# Antibody binding to a DUF465 domain-containing protein

The binder covers a largely helical surface of a bacterial DUF465 domain-containing protein. Its heavy chain meets an aromatic patch and a glutamate, while its light chain lies across arginines mixed with acidic and hydrophobic side chains. Every structure and binding outcome here is computed, not measured.

Target: MLTIIKSVLKSLELFLTLKNKKFYYDLHTEHNDREYAITQAIEKLRDSGNSNDADRADLLRDRLAAERERFEHISAFYTETK

Starting antibody Fv: VH: EVQLVESGGGLVQPGGSLRLSCAASGFILFFHRIHWVRQAPGKGLEWVASINLFKGSTYYADSVKGRFTISADTSKNTAYLQMNSLRAEDTAVYYCARELSTGSLYWGQGTLVTVSS VL: DIQMTQSPSSLSASVGDRVTITCRASQRISYSSFVAWYQQKPGKAPKLLIYSDNKLQSGVPSRFSGSRSGTDFTLTISSLQPEDFATYYCQQSSDDGSLTFGQGTKVEIK

Folding the sequences together gives this model.
Amino acid sequence: MLTIIKSVLKSLELFLTLKNKKFYYDLHTEHNDREYAITQAIEKLRDSGNSNDADRADLLRDRLAAERERFEHISAFYTETK
Amino acid sequence: EVQLVESGGGLVQPGGSLRLSCAASGFILFFHRIHWVRQAPGKGLEWVASINLFKGSTYYADSVKGRFTISADTSKNTAYLQMNSLRAEDTAVYYCARELSTGSLYWGQGTLVTVSS
Amino acid sequence: DIQMTQSPSSLSASVGDRVTITCRASQRISYSSFVAWYQQKPGKAPKLLIYSDNKLQSGVPSRFSGSRSGTDFTLTISSLQPEDFATYYCQQSSDDGSLTFGQGTKVEIK
């Protein structure tokens, strides 16, 4: 009886650990995809040689900084919660 | 609370080897770029190596390529720096640092490596 | 290969002075690369002051500020305090996974 209960509790602990790892994996994948998309858009505007595109690149740079700060707060929330 | 704890520093002769450890807690090491940064006595900060397990990449400064190897063990949430063929100019405090999503760094306390005959 | 040239390498100042430290990138950096500023005291790890060029880290006094103009990045201390005598570094992360640091600025008491 006690051995069976310990085995069930260990299996539940492992499942919750694996579920948490998948959640963090998906969270980071989505963020990296958003970051990559913004970064590619900035690089294309920089490479165009158009002076009007420099202002748009600066706006996207501000958006990238905000996205990174937002993700740092989200990541810390899930890392530091019990 | 996020923590990085370096260990494994010490005194070693030229040509010798050391392995540094960086034990991480409060975050999952797999998802974050980890750096080793060193500082020779009285000198500035020098980047040494980085690892990103999520993307599967490692990078090295030219001064250490072929001699140092960065690695990690996800089951222990720990990064490592294997240092071979050590030279006097490798004498430094070695910091482990986690790169935040903003590109800034969260630092460990550092471990001293002294390479002297 | 991007280098960060930090100036001055040292300065002497009095409590209450306005202090300005500059980092210049040797060539155009990626717009996705941002500068951070650190304070370091002897025997201690660097402490983050400013991230993303101009954002103040939590718990850092508001007398610290950062700015960018082109490839020039500036840390300003509006009114120097006794605890601000330290060495300061700028830093950026590269897309190739490396970091670049300025050579440091030592702020000494006059």

H: and L: mark the binder's heavy and light chains, and target residues have no prefix. Numbering is sequential along each chain. Each round modifies the working design, the best so far, and is compared with it.

## CDR-L1 and the aromatic patch

Round 1 combines H:F31R, L:S30R and L:Y31M. H:F31 rests on Y24, Y25 and H28, L:S30 grazes R46 and R61, and L:Y31 lies against I42, R46 and A57. The result is a predicted loss. Of those packing partners, H:R31 keeps only Y24 and L:M31 only I42, so reduced aromatic packing is a plausible cause.

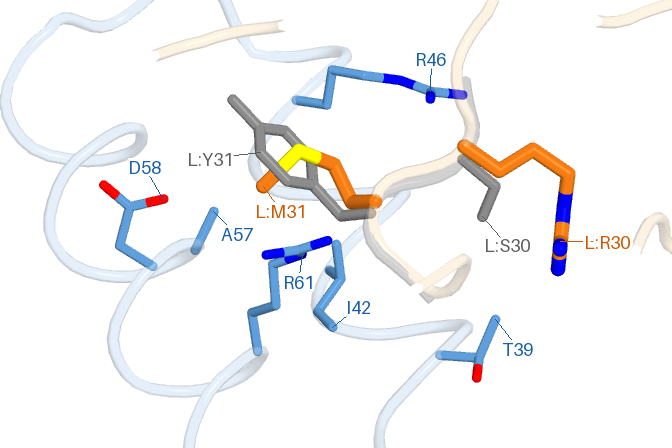
L:Y31M and L:S30R near I42, R46 and R61, with old side chains gray, new ones orange and target residues blue. These views use one predicted model apiece and draw its polar contacts as dashes; a bond that most other predictions lack is treated as absent in the text.

Round 2 tries L:S30D at the same marginal serine. Predicted binding is about unchanged, and the serine stays. The aspartate only brushes R46, forming no salt bridge.

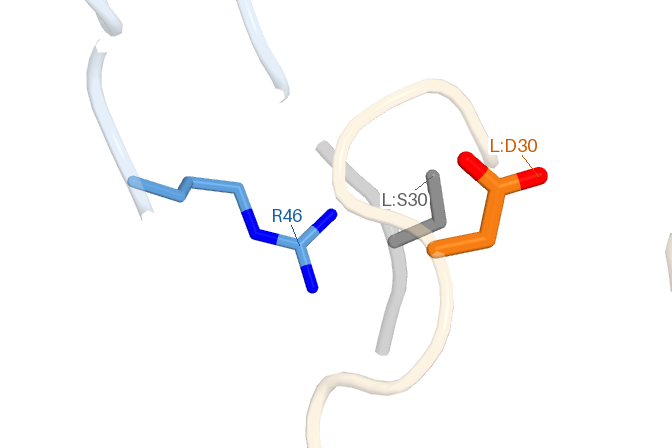
L:S30D beside R46.

Round 3 pairs H:F31T, on the aromatic patch, with H:H32N, where histidine skims S75. The modelled interaction holds level, and neither is kept. Threonine still reaches Y24 and H28, while asparagine has no steady partner. A ring at H:31 seems dispensable in this combination.

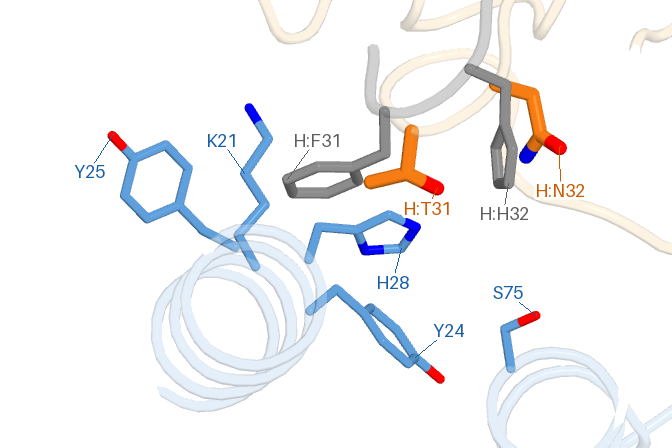
H:F31T and H:H32N with Y24, Y25, H28 and S75.

In round 4, L:R28Y replaces an arginine lying against the similarly charged R46. It is computed to be neutral and is dropped. Tyrosine makes no lasting contact, so lost packing may offset any relief from repulsion.

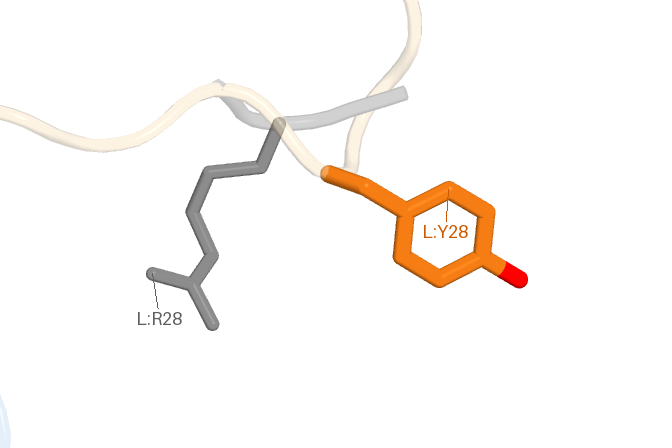
L:R28Y, with the old binder laid onto the new pose and no target residue close enough to draw.

## The loops around R68 and E72

Round 5 introduces H:F31Y, H:F54M and H:S101D. Both phenylalanines touch Y25 and H28, while H:S101 in CDR-H3 contacts R68 and hydrogen-bonds to E72. This is a far poorer predicted binder, with no reliable pose. Aspartate may repel E72, but the aromatic substitutions could also contribute.

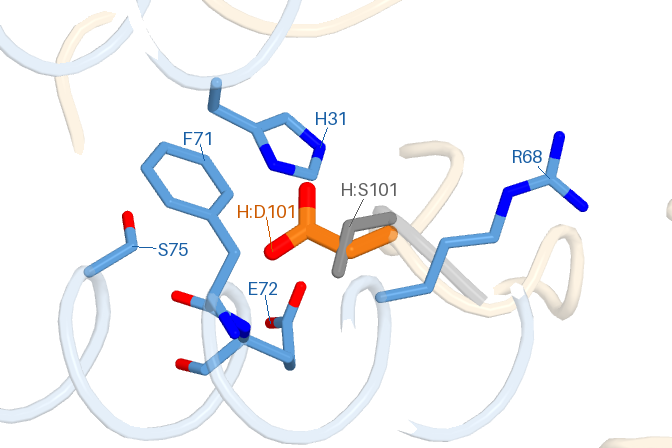
H:S101D near R68 and E72, laid onto the earlier design's pose.

Round 6 makes L:S32N, where the backbone hydrogen-bonds to R68. Predicted binding hardly moves, so the starting sequence remains the working design. The bond survives, presumably because either side chain allows the same backbone placement.

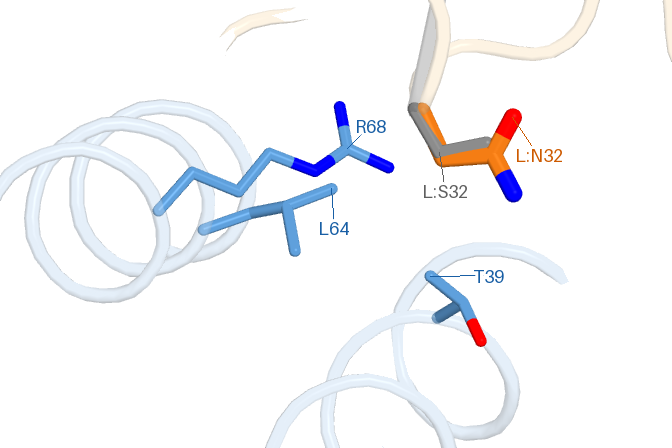
L:S32N with T39, L64 and R68.

Round 7 changes two CDR-H3 residues touching E72, through H:L100W and H:S101A. The modelled interaction gets stronger, and both enter the working design. Tryptophan still contacts E72, and alanine keeps the backbone bond while giving up the hydroxyl's. CDR-H1 trades some aromatic-patch contacts for backbone bonds from H:G26 to T81 and H:I28 to T79. That rearrangement may explain the gain, though neither substitution can be credited alone.

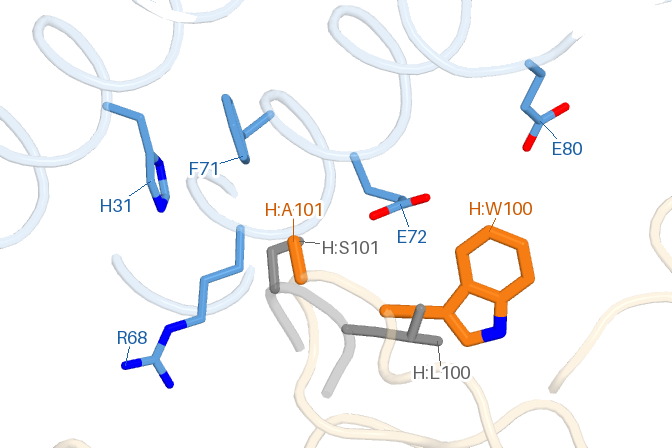
H:L100W and H:S101A near R68, F71 and E72.

## CDR-H1 and the light-chain rim

Round 8 applies H:G26K and H:F27Y, at the glycine bonded to T81 and the phenylalanine resting on E80. A large predicted loss follows, and the binder cannot be placed confidently. Glycine permits backbone shapes that lysine resists, which may matter here, although the tyrosine's effect is not separated.

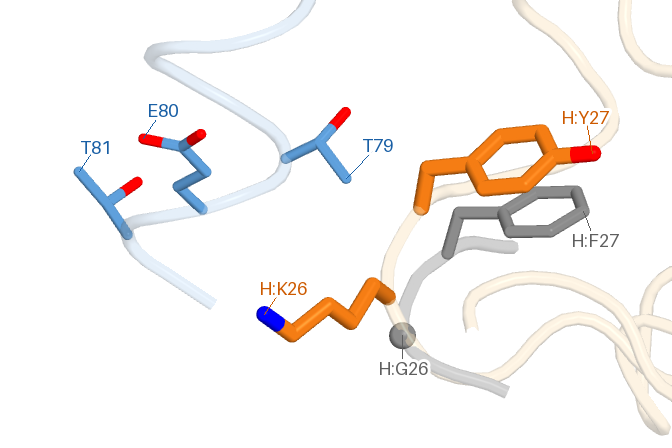
H:G26K and H:F27Y beside T79, E80 and T81.

Round 9 tests L:S30K alone, at a serine now just brushing R61. It is computed to be strongly unfavorable. Lysine scarcely reaches E43, the pose shifts, and CDR-H1 loses its backbone bonds to T79 and T81. The cost appears to lie in that wider displacement.

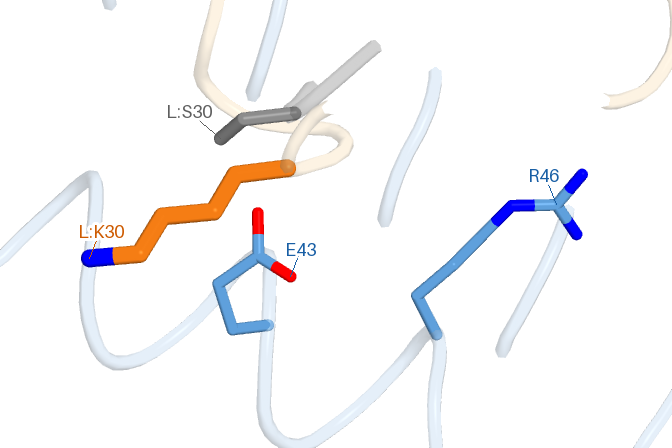
L:S30K near E43 and R46.

Round 10 combines H:G26L, H:F31M and L:Y31S. The glycine bonds to T81, H:F31 now touches K21, Y24 and T79, and L:Y31 covers I42, R46 and A57. The modelled interaction gets much weaker, leaving no dependable pose. Removing two rings and a flexible glycine may disturb both packing and loop shape.

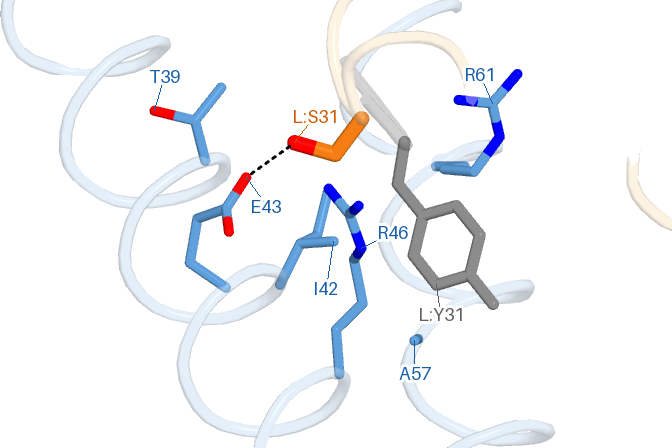
L:Y31S among I42, R46, A57 and R61.

Round 11 brings together the reversion H:W100L against E72, L:S30K near R61, and L:N54S at a CDR-L2 position without steady contact. The outcome is a predicted gain, and all three are carried forward. Leucine retains E72, lysine now lies against E43, and L:S54 remains unengaged. CDR-H1 regains aromatic-patch contacts while releasing its backbone bonds to T79 and T81. Given round 9, the lysine's effect seems to depend on the accompanying substitutions, in a way the contacts do not explain.

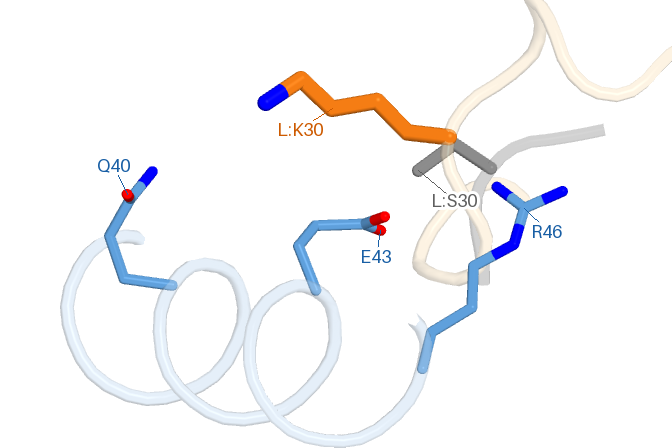
L:S30K with Q40, E43 and R46.

## Light-chain aromatics and CDR-H3

Round 12 makes L:F34W and L:S52R. The phenylalanine sits on R61, L64 and A65, and the serine lightly touches A65. The variant is a much poorer predicted binder. Tryptophan adds R68 and arginine forms a salt bridge with D62, but H:F31 loses Y25 and H28, and H:L100 loses E72. Extra light-chain bulk may unseat the heavy chain.

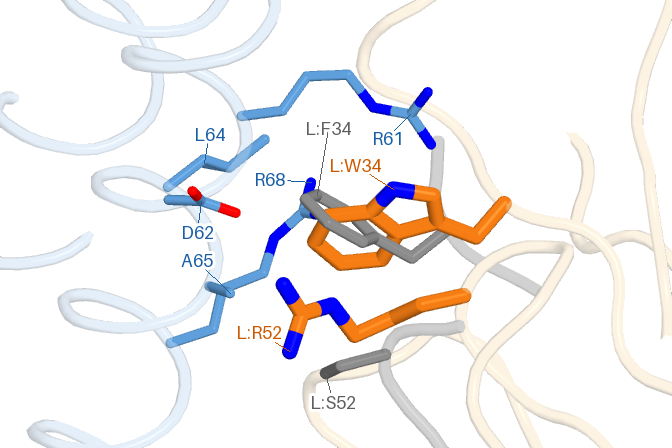
L:F34W and L:S52R near R61, D62, A65 and R68.

Round 13 tries H:I28M, H:L100D and L:Y31H. The isoleucine touches Y24, the leucine touches E72, and the tyrosine now supplements its packing with a hydrogen bond to D58. The predicted loss is large. Although H:M28 makes a backbone bond to T79, aspartate puts negative charge beside E72, and histidine loses A57 and D58. Repulsion and reduced light-chain contact are both plausible causes.

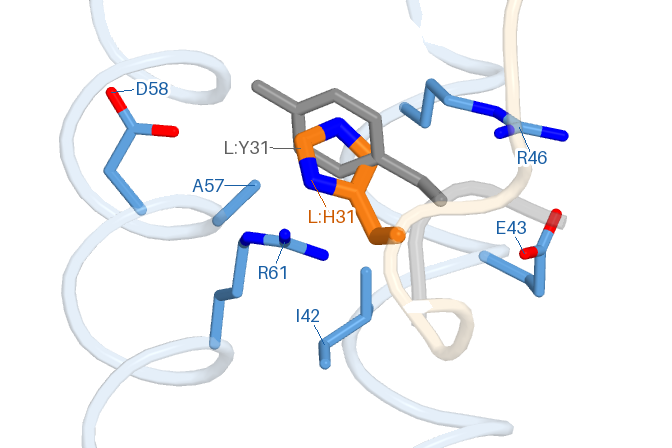
L:Y31H with I42, R46, A57 and D58.

Round 14 introduces H:F31S on the aromatic patch, H:T102K where threonine meets E69, and L:I29Y where the backbone bonds to R46. Together they are computed to be highly unfavorable. No trustworthy pose emerges, so contacts cannot identify the cause.

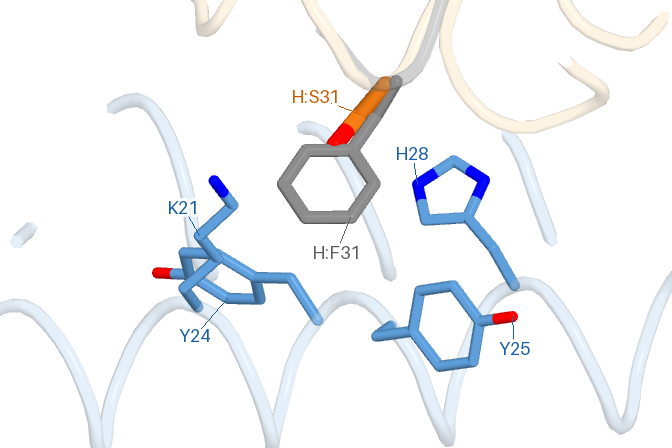
H:F31S near Y24, Y25 and H28, laid onto the earlier design's pose.

In round 15, H:G103K adds a side chain at a CDR-H3 position with no steady partner. This gives a better predicted binder, which becomes the working design. Lysine forms a salt bridge with E35 and lies along R68, while L:S32 gains a hydrogen bond to E43. The bridge probably outweighs both the nearby positive charge and the lost contacts of H:T102 with E69 and L:S32 with R68.

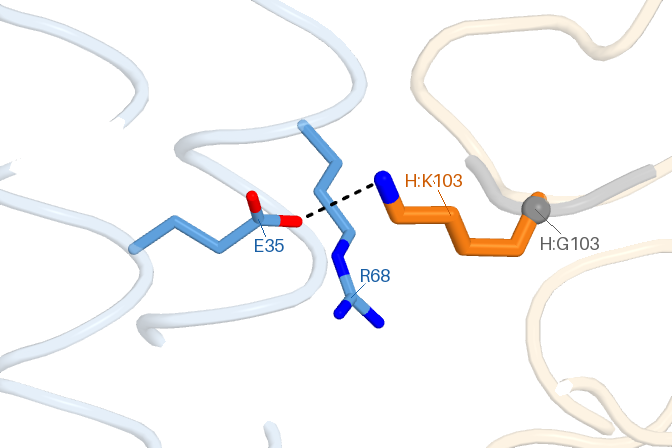
H:G103K with E35 and R68.

Round 16 reverses that lysine's charge with H:K103E and adds L:Y51N, replacing a framework tyrosine that touches and hydrogen-bonds to E69. The modelled interaction becomes far weaker. Glutamate pairs with R68 in place of the E35 bridge, and asparagine loses E69. The new pairing apparently cannot compensate, though either substitution could dominate.

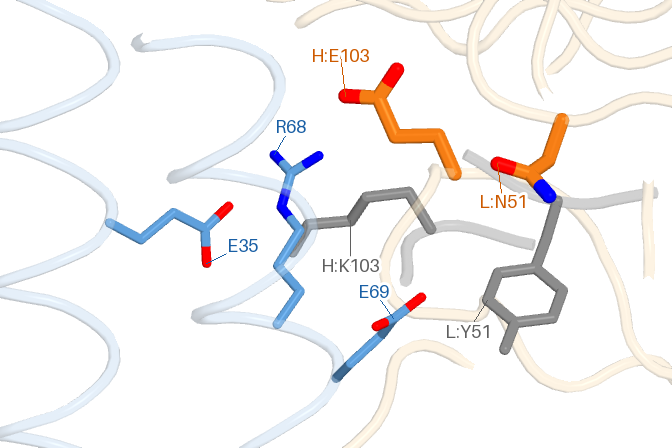
H:K103E and L:Y51N with E35, R68 and E69.

## The whole interface

The best design overall comes from round 15 and carries H:S101A, H:G103K, L:S30K and L:N54S. It is a far better predicted binder than the start, with moderate confidence in its modelled interface.

Final design: VH: EVQLVESGGGLVQPGGSLRLSCAASGFILFFHRIHWVRQAPGKGLEWVASINLFKGSTYYADSVKGRFTISADTSKNTAYLQMNSLRAEDTAVYYCARELATKSLYWGQGTLVTVSS VL: DIQMTQSPSSLSASVGDRVTITCRASQRIKYSSFVAWYQQKPGKAPKLLIYSDSKLQSGVPSRFSGSRSGTDFTLTISSLQPEDFATYYCQQSSDDGSLTFGQGTKVEIK

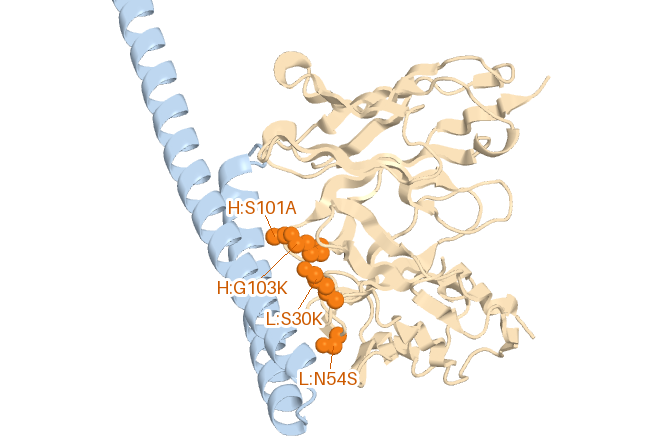
The final complex, with the target pale blue, the binder pale orange and side chains that differ from the start as orange spheres.

In CDR-H3, the predictions favor lysine at H:103 reaching E35, the only gain traced to a single substitution. Against E72 they favor uncharged side chains, with leucine at H:100 and a small alanine at H:101, while H:R98 supplies salt bridges to E72 and E80. H:F30, H:F31 and H:F54 cover the aromatic patch, although threonine is tolerated at H:31 alongside H:H32N. The backbones of H:G26 and H:I28 hold T81 and T79.

On the light chain, the favored arrangement has L:Y31 across I42, R46 and A57, L:F34 on L64 and A65, and L:Y51 bonded to E69. L:D53 pairs with R61 and L:R68 with D58. Lysine at L:30 suits E43 only in some sequence contexts.

The predictions caution against acids beside E72, replacing H:G26, shrinking L:Y31 or L:Y51, reversing the charge at H:103, and adding bulk around A65. Each of these warnings comes from combined substitutions, so the individual costs remain uncertain.